# Recognition of a helical DUF1771 surface by an antibody Fv

A helical surface that mixes charged and nonpolar side chains poses a double problem. A binder must cover exposed aromatic and aliphatic groups while leaving nearby charges either solvated or suitably paired. The site considered here, on a bacterial DUF1771 domain-containing protein, was of this kind, with tryptophan, phenylalanine and leucine set among arginines and carboxylates.

Target sequence: MNQDTIHQLHREAARQHELAAHSHRTASEHNEKGDNPAGNWHMQRAQEFSDRAYELAKEAHNKSGQIESL

Starting antibody Fv: VH: QVQLVQSGAEVKKPGSSVKVSCKASGYTFTRRYMHWVRQAPGQGLEWMGEIVLNNGDTYYNQRFKGRVTITADESTSTAYMELSSLRSEDTAVYYCARPGFYTTTPMAIWGQGTLVTVSS VL: DIVMTQTPLSLSVTPGQPASISCRSSQSLPEIAGIYFLHWYLQKPGQSPQLLIYEASKRASGVPDRFSGSGSGTDFTLKISRVEAEDVGVYYCMQDYSPHHTFGQGTKLEIK

Structure prediction before any mutation:
Amino acid sequence: MNQDTIHQLHREAARQHELAAHSHRTASEHNEKGDNPAGNWHMQRAQEFSDRAYELAKEAHNKSGQIESL
Amino acid sequence: QVQLVQSGAEVKKPGSSVKVSCKASGYTFTRRYMHWVRQAPGQGLEWMGEIVLNNGDTYYNQRFKGRVTITADESTSTAYMELSSLRSEDTAVYYCARPGFYTTTPMAIWGQGTLVTVSS
Amino acid sequence: DIVMTQTPLSLSVTPGQPASISCRSSQSLPEIAGIYFLHWYLQKPGQSPQLLIYEASKRASGVPDRFSGSGSGTDFTLKISRVEAEDVGVYYCMQDYSPHHTFGQGTKLEIK
């Protein structure tokens, strides 16, 4: 694991957060229209993206601590 | 490295059920989902459903109309697919597949496949 | 359900020549956060499917750069710039934009 991998972890975490935000907005639109099945599916997707973003951020933080040995 | 190892081939009679296992090895059976896909002889791939491994939530292809049940046991790092009320057209190779660690791709890592033959 | 239609269903290619496979979706697949939920798989004879291209255009780990993917909306393309003998098999596109994931019917690639 190197600095490029840590950089890619941060980039992927950011992308997962963007996907989560989009999925939440999409879920809200479906729920407002009364399409609960579609809303629920997009909400589940948003949660999965958020959980993944959290895991990636944790991993990036852990790897950064290992490199900064002072 | 993650590997998915499936249970062995099975021969079943019409009307019975089959339960195929898929054991993850290597690194952790993580907060990800597992997909099941089947392939009838000489045919293409058909998605059957998925399970979210950390909470057990499932999503199924409606074409199976409740005949498919997907479960997981985190303590053994094993997912299961059970297909009930078997018919001859259920003869197929059944695959488990899961996403990779860094992508949104749902089926980056595949099991070796399990042949299920349904015959009288 | 989103239907994925591949053309051609069968392709016979002289080694070293290019190949192109089309995948058309029955509904437009949107670009979300810079990605399409459209992927390509290769199933070599006697093997499980393997991921080839993900998010329409990104090569999976270990996939040679002679493979490329492109497209948007309803029309996606997989290209092989120079076909090699190891490329034989059946190619599938797959979408996971909708809850019910669907595959194209497959394109068999052979060497002539």

All structures and binding effects described here were predicted by computation, and none was measured in a laboratory. Each variant carried one mutation and was compared with the working design, the best up to that point. Residues are numbered sequentially along each chain, without an antibody numbering scheme.

## 1. Light-chain Ala33 to Glu

Mutating light-chain Ala33 to Glu left predicted affinity about the same. In CDR-L1, alanine had rested against target Leu19, whereas glutamate lay against target Glu18, bringing two negative charges together. The new packing may have offset the repulsion, or solvent may have screened it. Alanine was retained.

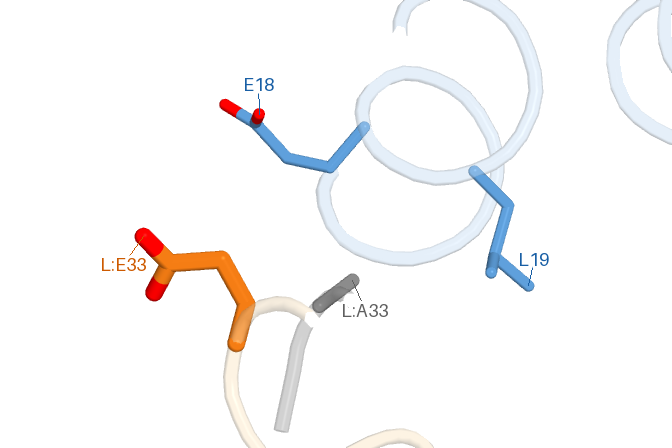
Light-chain Ala33 to Glu, with the old side chain in gray, the new one in orange, and target Glu18 and Leu19 in blue. The close-ups each come from a single predicted structure, whose polar contacts are dashed; the text goes by what most predictions agree on, which may be fewer bonds.

## 2. Light-chain Glu55 to Gln

When light-chain Glu55 was changed to Gln, computed binding went down. This CDR-L2 glutamate had formed a salt bridge with target Arg15. Glutamine has a similar shape but no charge, so loss of the ion pair was a plausible cause, although the variant could not be placed reliably on the target. The mutation was set aside.

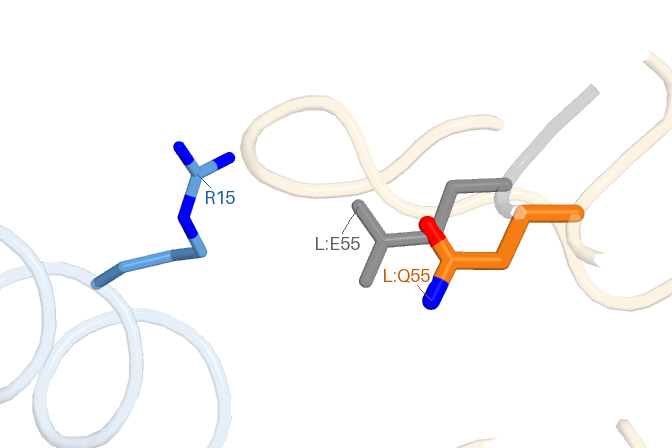
Light-chain Glu55 to Gln, shown with target Arg15.

## 3. Heavy-chain Tyr102 to Leu

The heavy-chain Tyr102 to Leu variant roughly matched the working design in silico. The CDR-H3 tyrosine had only grazed target Glu12 and Arg52. Leucine found no lasting partner, while neighbouring heavy-chain Thr103 came to rest on Arg52. The ring apparently contributed little in this pose, and the working design stayed as it was.

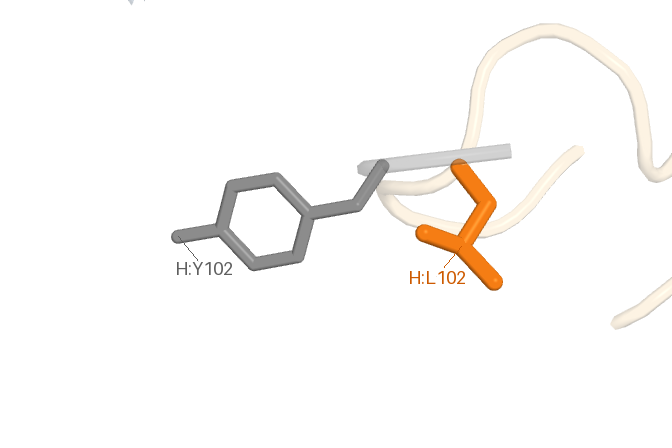
Heavy-chain Tyr102 to Leu, with the previous binder superimposed on the new pose.

## 4. Light-chain Ser98 to Glu

Changing light-chain Ser98 to Glu increased predicted affinity. Both the old and the new CDR-L3 side chain made only glancing contact with target Trp41, so the local contacts did not explain the gain. The binder did shift on the target, which may have improved the fit elsewhere. Glu98 entered the working design.

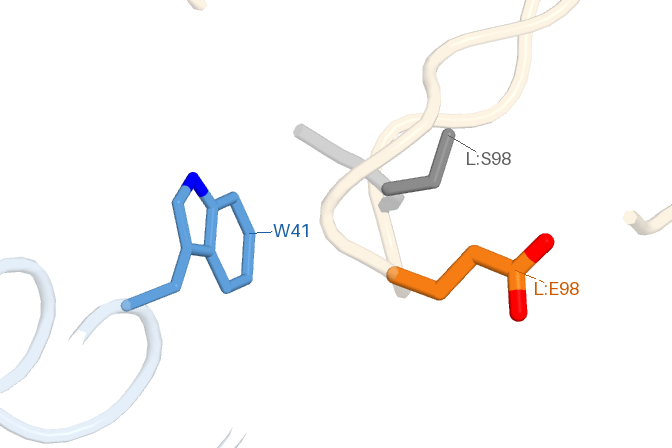
Light-chain Ser98 to Glu, shown with target Trp41.

## 5. Heavy-chain Thr104 to Asn

With heavy-chain Thr104 mutated to Asn, computed binding held about level. Asparagine preserved this CDR-H3 position's contact with target Phe49 and added hydrogen bonds to target Gln16 and Arg52. Elsewhere, heavy-chain Arg31 paired with target Asp51 and heavy-chain Asp57 hydrogen-bonded to target Gln44, but heavy-chain Arg32 approached the like charge of Arg52. Repulsion and the cost of desolvating polar groups may have cancelled the gains. Threonine stayed.

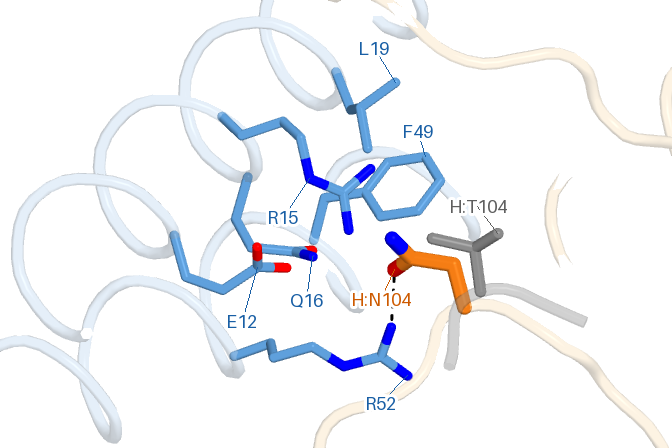
Heavy-chain Thr104 to Asn, among target Glu12, Arg15, Gln16, Leu19, Phe49 and Arg52.

## 6. Heavy-chain Tyr59 to Phe

Heavy-chain Tyr59 to Phe made no appreciable difference to predicted affinity. The CDR-H2 tyrosine had lain against target Trp41. Phenylalanine did so too and also reached target Asn40 and Gln44, while heavy-chain Asp57 gained a hydrogen bond to Gln44. The hydroxyl thus seemed dispensable, but the mutation was not carried forward.

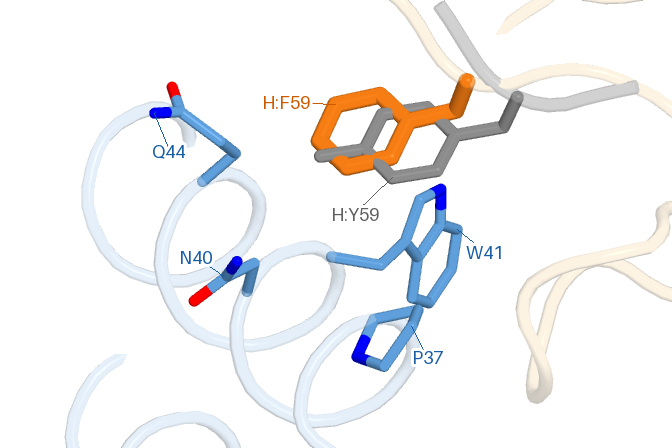
Heavy-chain Tyr59 to Phe, with target Pro37, Asn40, Trp41 and Gln44.

## 7. Light-chain Phe37 to Pro

The light-chain Phe37 to Pro variant underperformed in silico. From CDR-L1, the phenyl ring had touched target Leu19, Arg45 and Phe49, whereas proline held no steady contact. Light-chain Asp96 also lost its backbone hydrogen bond with Arg45. Heavy-chain Tyr33 gained contact with that arginine, but heavy-chain Arg32 drew near the positive charge of target Arg52. Proline probably left nonpolar surface uncovered and may have distorted the loop. Phe37 was kept.

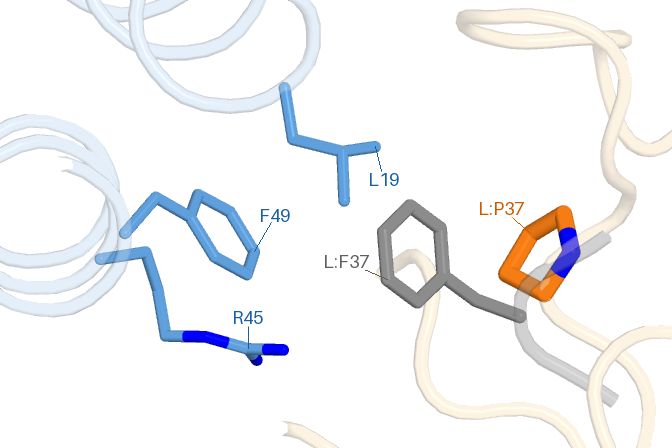
Light-chain Phe37 to Pro, with target Leu19, Arg45 and Phe49.

## 8. Heavy-chain Tyr33 to Phe

On mutation of heavy-chain Tyr33 to Phe, computed binding went up. Tyrosine in this CDR-H1 position had leaned on target Glu48. Phenylalanine extended the contact across target Gln44, Arg45 and Glu48, and heavy-chain Arg32 gained packing against target Gln47. Long polar side chains offer nonpolar methylene groups, and the ring may have settled on these more easily without its hydroxyl. Phe33 was adopted.

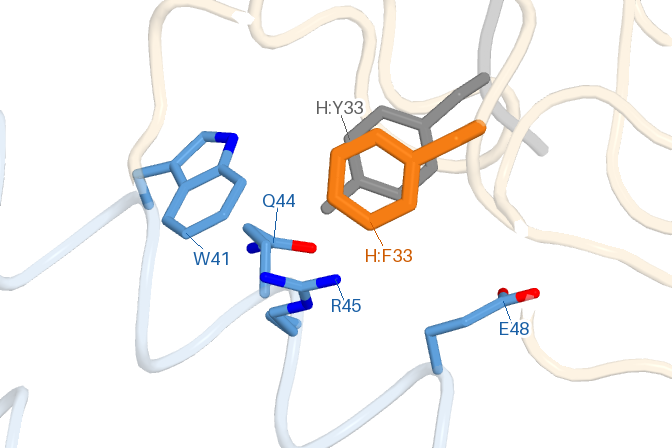
Heavy-chain Tyr33 to Phe, with target Trp41, Gln44, Arg45 and Glu48.

## 9. Heavy-chain Phe101 to Asp

Mutating heavy-chain Phe101 to Asp left computed binding essentially unchanged. The CDR-H3 ring had rested on target Glu55 and Leu56, and aspartate instead made a backbone hydrogen bond with target Arg52. That arginine lost its packing with heavy-chain Arg31 and its backbone hydrogen bond with heavy-chain Thr103. The exchange appeared roughly even, and phenylalanine remained.

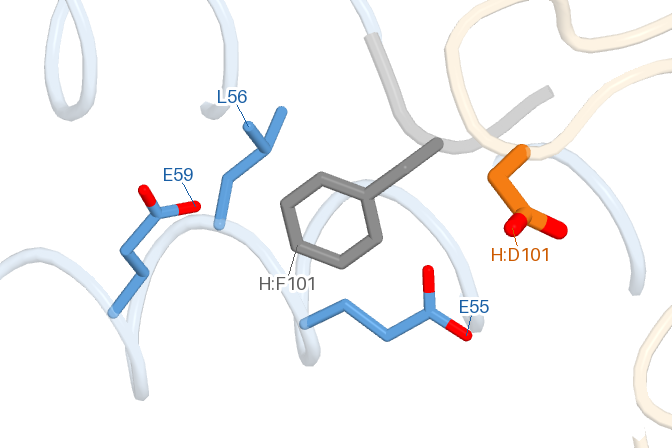
Heavy-chain Phe101 to Asp, with target Glu55, Leu56 and Glu59.

## 10. Heavy-chain Arg32 to Leu

Heavy-chain Arg32 to Leu decreased predicted affinity. The CDR-H1 arginine had lain along target Gln47 and Glu48, with a backbone hydrogen bond to Glu48 and a salt bridge to target Asp51. Leucine made no persistent contact, and heavy-chain Arg31 lost its own packing and salt bridge with Glu48.

Arg31 did escape the like charge of target Arg52, and light-chain Phe37 gained contact with target Leu19, but these changes apparently could not repay the loss of the acidic patch. Arginine was retained.

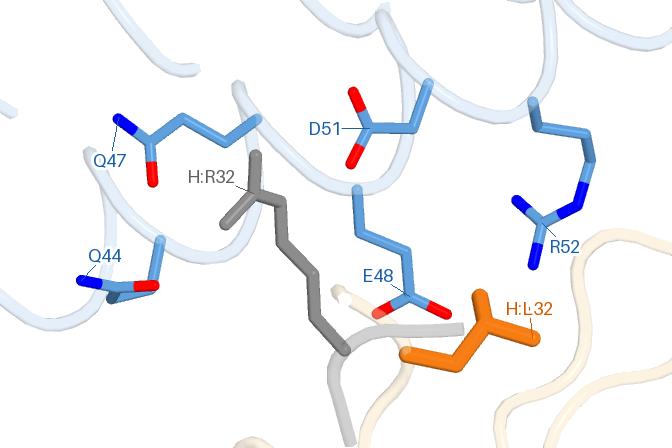
Heavy-chain Arg32 to Leu, with target Gln44, Gln47, Glu48, Asp51 and Arg52.

## 11. Light-chain Glu98 to Ile

The light-chain Glu98 to Ile variant performed on a par with the working design in silico. Isoleucine, like glutamate, merely brushed target Trp41. Heavy-chain Phe33 lost contact with target Arg45, and heavy-chain Arg31 and Thr103 lost interactions with target Arg52, at no evident cost. The earlier gain over serine therefore probably did not require a negative charge. Glu98 stayed in place.

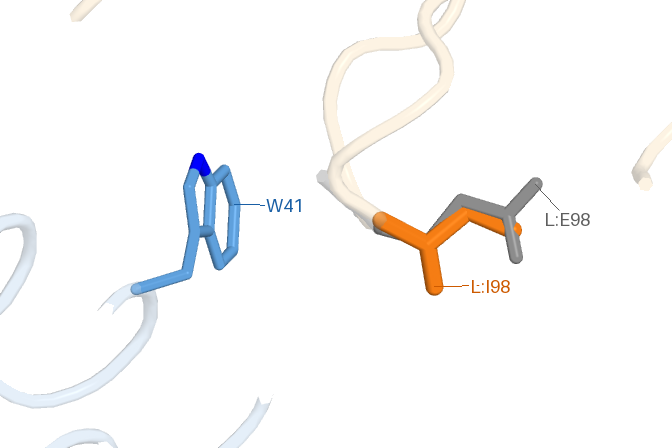
Light-chain Glu98 to Ile, shown with target Trp41.

## 12. Heavy-chain Arg32 to Tyr

With heavy-chain Arg32 changed to Tyr, computed binding went down. Tyrosine kept none of arginine's contacts with target Gln47, Glu48 and Asp51, and heavy-chain Arg31 again withdrew from target Glu48 and Arg52. Since aliphatic and aromatic replacements fared alike, this position seemed to need a long, positively charged side chain to hold the loop against the carboxylates. The mutation was dropped.

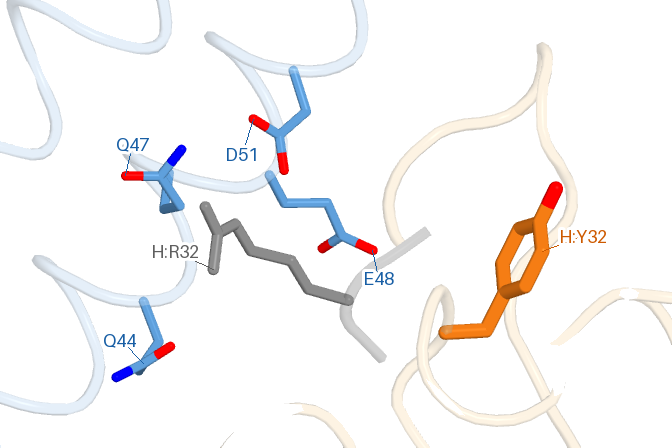
Heavy-chain Arg32 to Tyr, with target Gln44, Gln47, Glu48 and Asp51.

## 13. Heavy-chain Tyr102 to Leu

Heavy-chain Tyr102 to Leu, now made alongside light-chain Glu98 and heavy-chain Phe33, again had little effect on predicted affinity. Here tyrosine had contacted target Leu9, Leu56 and Glu59, hydrogen-bonding to the last, while leucine only skimmed target Arg52 and Leu56. Heavy-chain Arg31 switched its salt bridge from target Glu48 to Asp51 and moved clear of Arg52, which may have compensated. Tyrosine was kept.

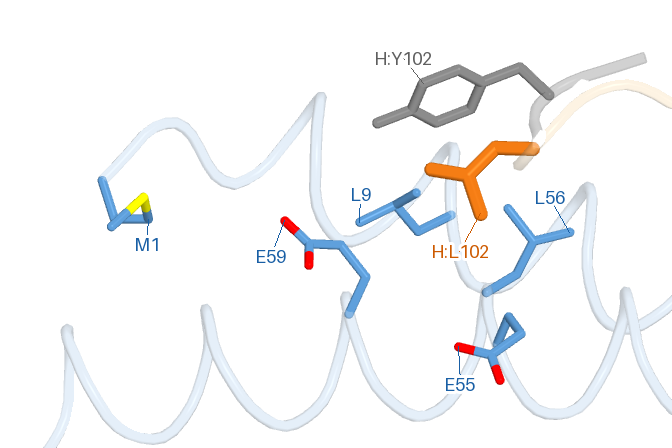
Heavy-chain Tyr102 to Leu, with target Met1, Leu9, Glu55, Leu56 and Glu59.

## 14. Heavy-chain Thr103 to Leu

The heavy-chain Thr103 to Leu variant outperformed the working design in silico. Threonine had made a backbone hydrogen bond with target Arg52, whereas leucine nestled against target Arg45, Glu48 and Phe49. In the same CDR-H3 loop, Phe101 gained contact with Arg52 and Tyr102 with target Glu12. Heavy-chain Arg32 took over the Glu48 salt bridge from heavy-chain Arg31, which lost its packing on Glu48 and Arg52.

An aromatic ring flanked by the methylenes of charged residues plausibly suited a branched hydrocarbon better than a small alcohol. Leu103 was carried forward.

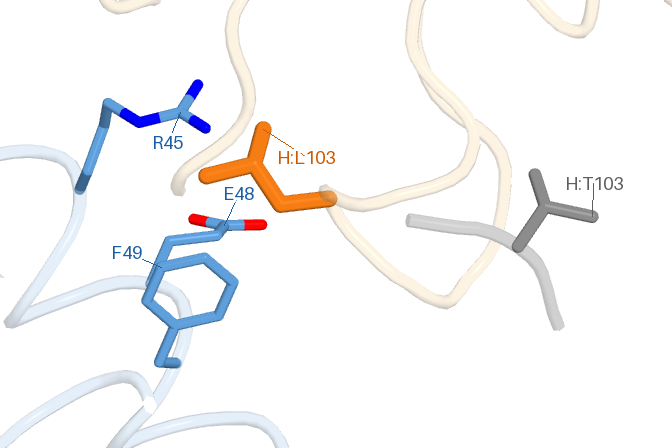
Heavy-chain Thr103 to Leu, with target Arg45, Glu48 and Phe49 and the previous binder superimposed on the new pose.

## 15. Heavy-chain Leu103 to Trp

Changing heavy-chain Leu103 to Trp decreased predicted affinity sharply. Tryptophan gave up the contacts with target Arg45, Glu48 and Phe49 and found no stable alternative. Heavy-chain Phe101 lost its packing on target Arg52 and Leu56, as did heavy-chain Tyr102 on target Glu12. New interactions of light-chain Phe37 and Asp96 with Arg45 did not compensate. The indole was probably too large for the space leucine had filled, and so displaced the loop. Leucine remained.

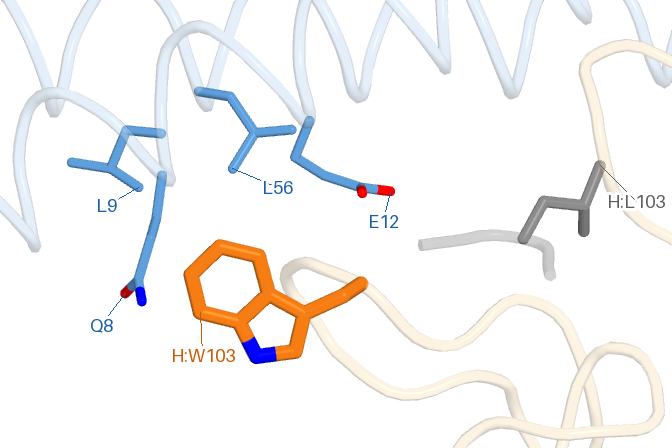
Heavy-chain Leu103 to Trp, with target Gln8, Leu9, Glu12 and Leu56 and the previous binder superimposed on the new pose.

## 16. Light-chain His101 to Ile

After light-chain His101 was mutated to Ile, computed binding went up. Both CDR-L3 residues lay against target Trp41. Target Arg45 exchanged its salt bridge with light-chain Asp96 for one with heavy-chain Glu50. Among other heavy-chain residues, Arg31 paired with target Glu55, Phe33 gained contact with target Glu48, and Phe101 left target Leu56. Isoleucine may have given the indole a better nonpolar neighbour, though the rearranged ion pairs could also have contributed. Ile101 joined the working design.

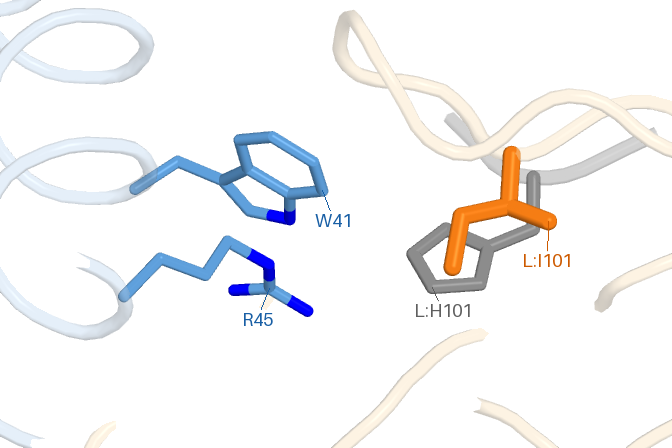
Light-chain His101 to Ile, with target Trp41 and Arg45.

## 17. Heavy-chain Asn55 to Gln

Lengthening heavy-chain Asn55 to Gln left predicted affinity much as it was. The CDR-H2 residue kept its hydrogen bond to target Gln44 and added one to target Gln47. Such a bond may only replace one to water, and a longer side chain has more freedom to lose. Asparagine was retained.

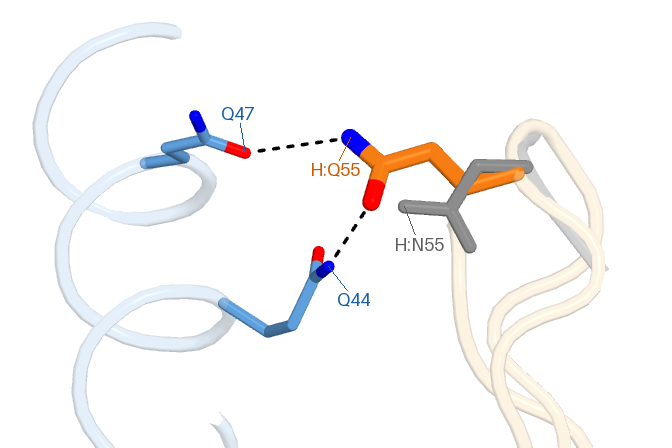
Heavy-chain Asn55 to Gln, with target Gln44 and Gln47.

## 18. Heavy-chain Phe101 to Asn

The heavy-chain Phe101 to Asn variant was about equal to the working design in silico. Asparagine preserved the backbone hydrogen bond with target Arg52 but lacked the ring's packing against it. Together with the aspartate variant, this suggested that the position had little need of an aromatic side chain. The mutation was not adopted.

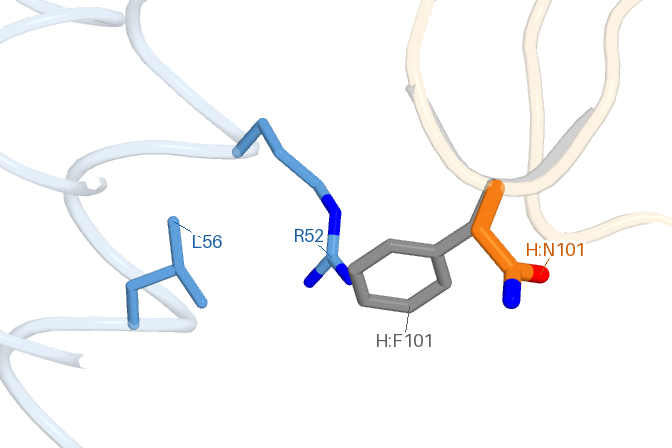
Heavy-chain Phe101 to Asn, with target Arg52 and Leu56.

## The resulting design

The best design combined heavy-chain Tyr33 to Phe and Thr103 to Leu with light-chain Ser98 to Glu and His101 to Ile. It far outperformed the starting Fv in silico, and its interface was modelled with confidence.

Final sequence: VH: QVQLVQSGAEVKKPGSSVKVSCKASGYTFTRRFMHWVRQAPGQGLEWMGEIVLNNGDTYYNQRFKGRVTITADESTSTAYMELSSLRSEDTAVYYCARPGFYLTTPMAIWGQGTLVTVSS VL: DIVMTQTPLSLSVTPGQPASISCRSSQSLPEIAGIYFLHWYLQKPGQSPQLLIYEASKRASGVPDRFSGSGSGTDFTLKISRVEAEDVGVYYCMQDYEPHITFGQGTKLEIK

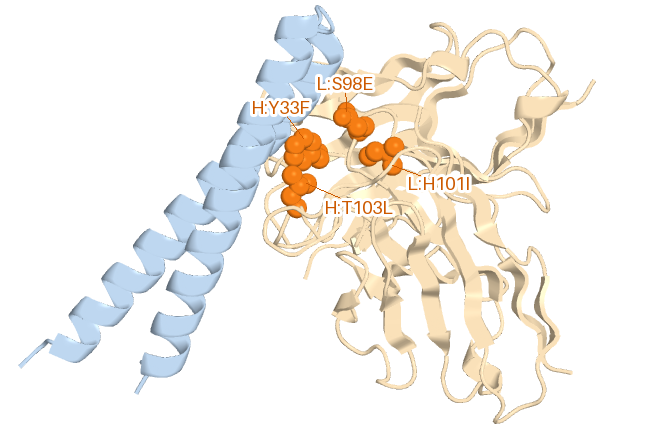
The whole final complex, with the target in pale blue, the binder in pale orange and the side chains that differ from the start as orange spheres.

## What the target asks of a binder

The predictions favored well-fitted nonpolar side chains along the target helix from Trp41 to Phe49. Heavy-chain Phe33 covered target Gln44, Arg45 and Glu48, heavy-chain Leu103 reached target Phe49, and light-chain Ile101 met target Trp41. Light-chain Phe37 spanned target Leu19 and Phe49.

Around this core, they favored complementary charge, most clearly heavy-chain Arg32 against target Glu48 and Asp51. Glutamate was also preferred to glutamine at light-chain position 55, although its initial salt bridge to target Arg15 was absent from the final model. Light-chain Glu98 ultimately hydrogen-bonded to target His30 and His42, but isoleucine had served about as well in an earlier background.

Heavy-chain positions 55, 59, 101, 102 and 104 tolerated the replacements tried, and added hydrogen bonds at positions 55 and 104 brought no computed benefit. The predictions argued against removing the charge of heavy-chain Arg32 or light-chain Glu55, against proline in place of light-chain Phe37, and most strongly against a side chain as bulky as tryptophan at heavy-chain position 103.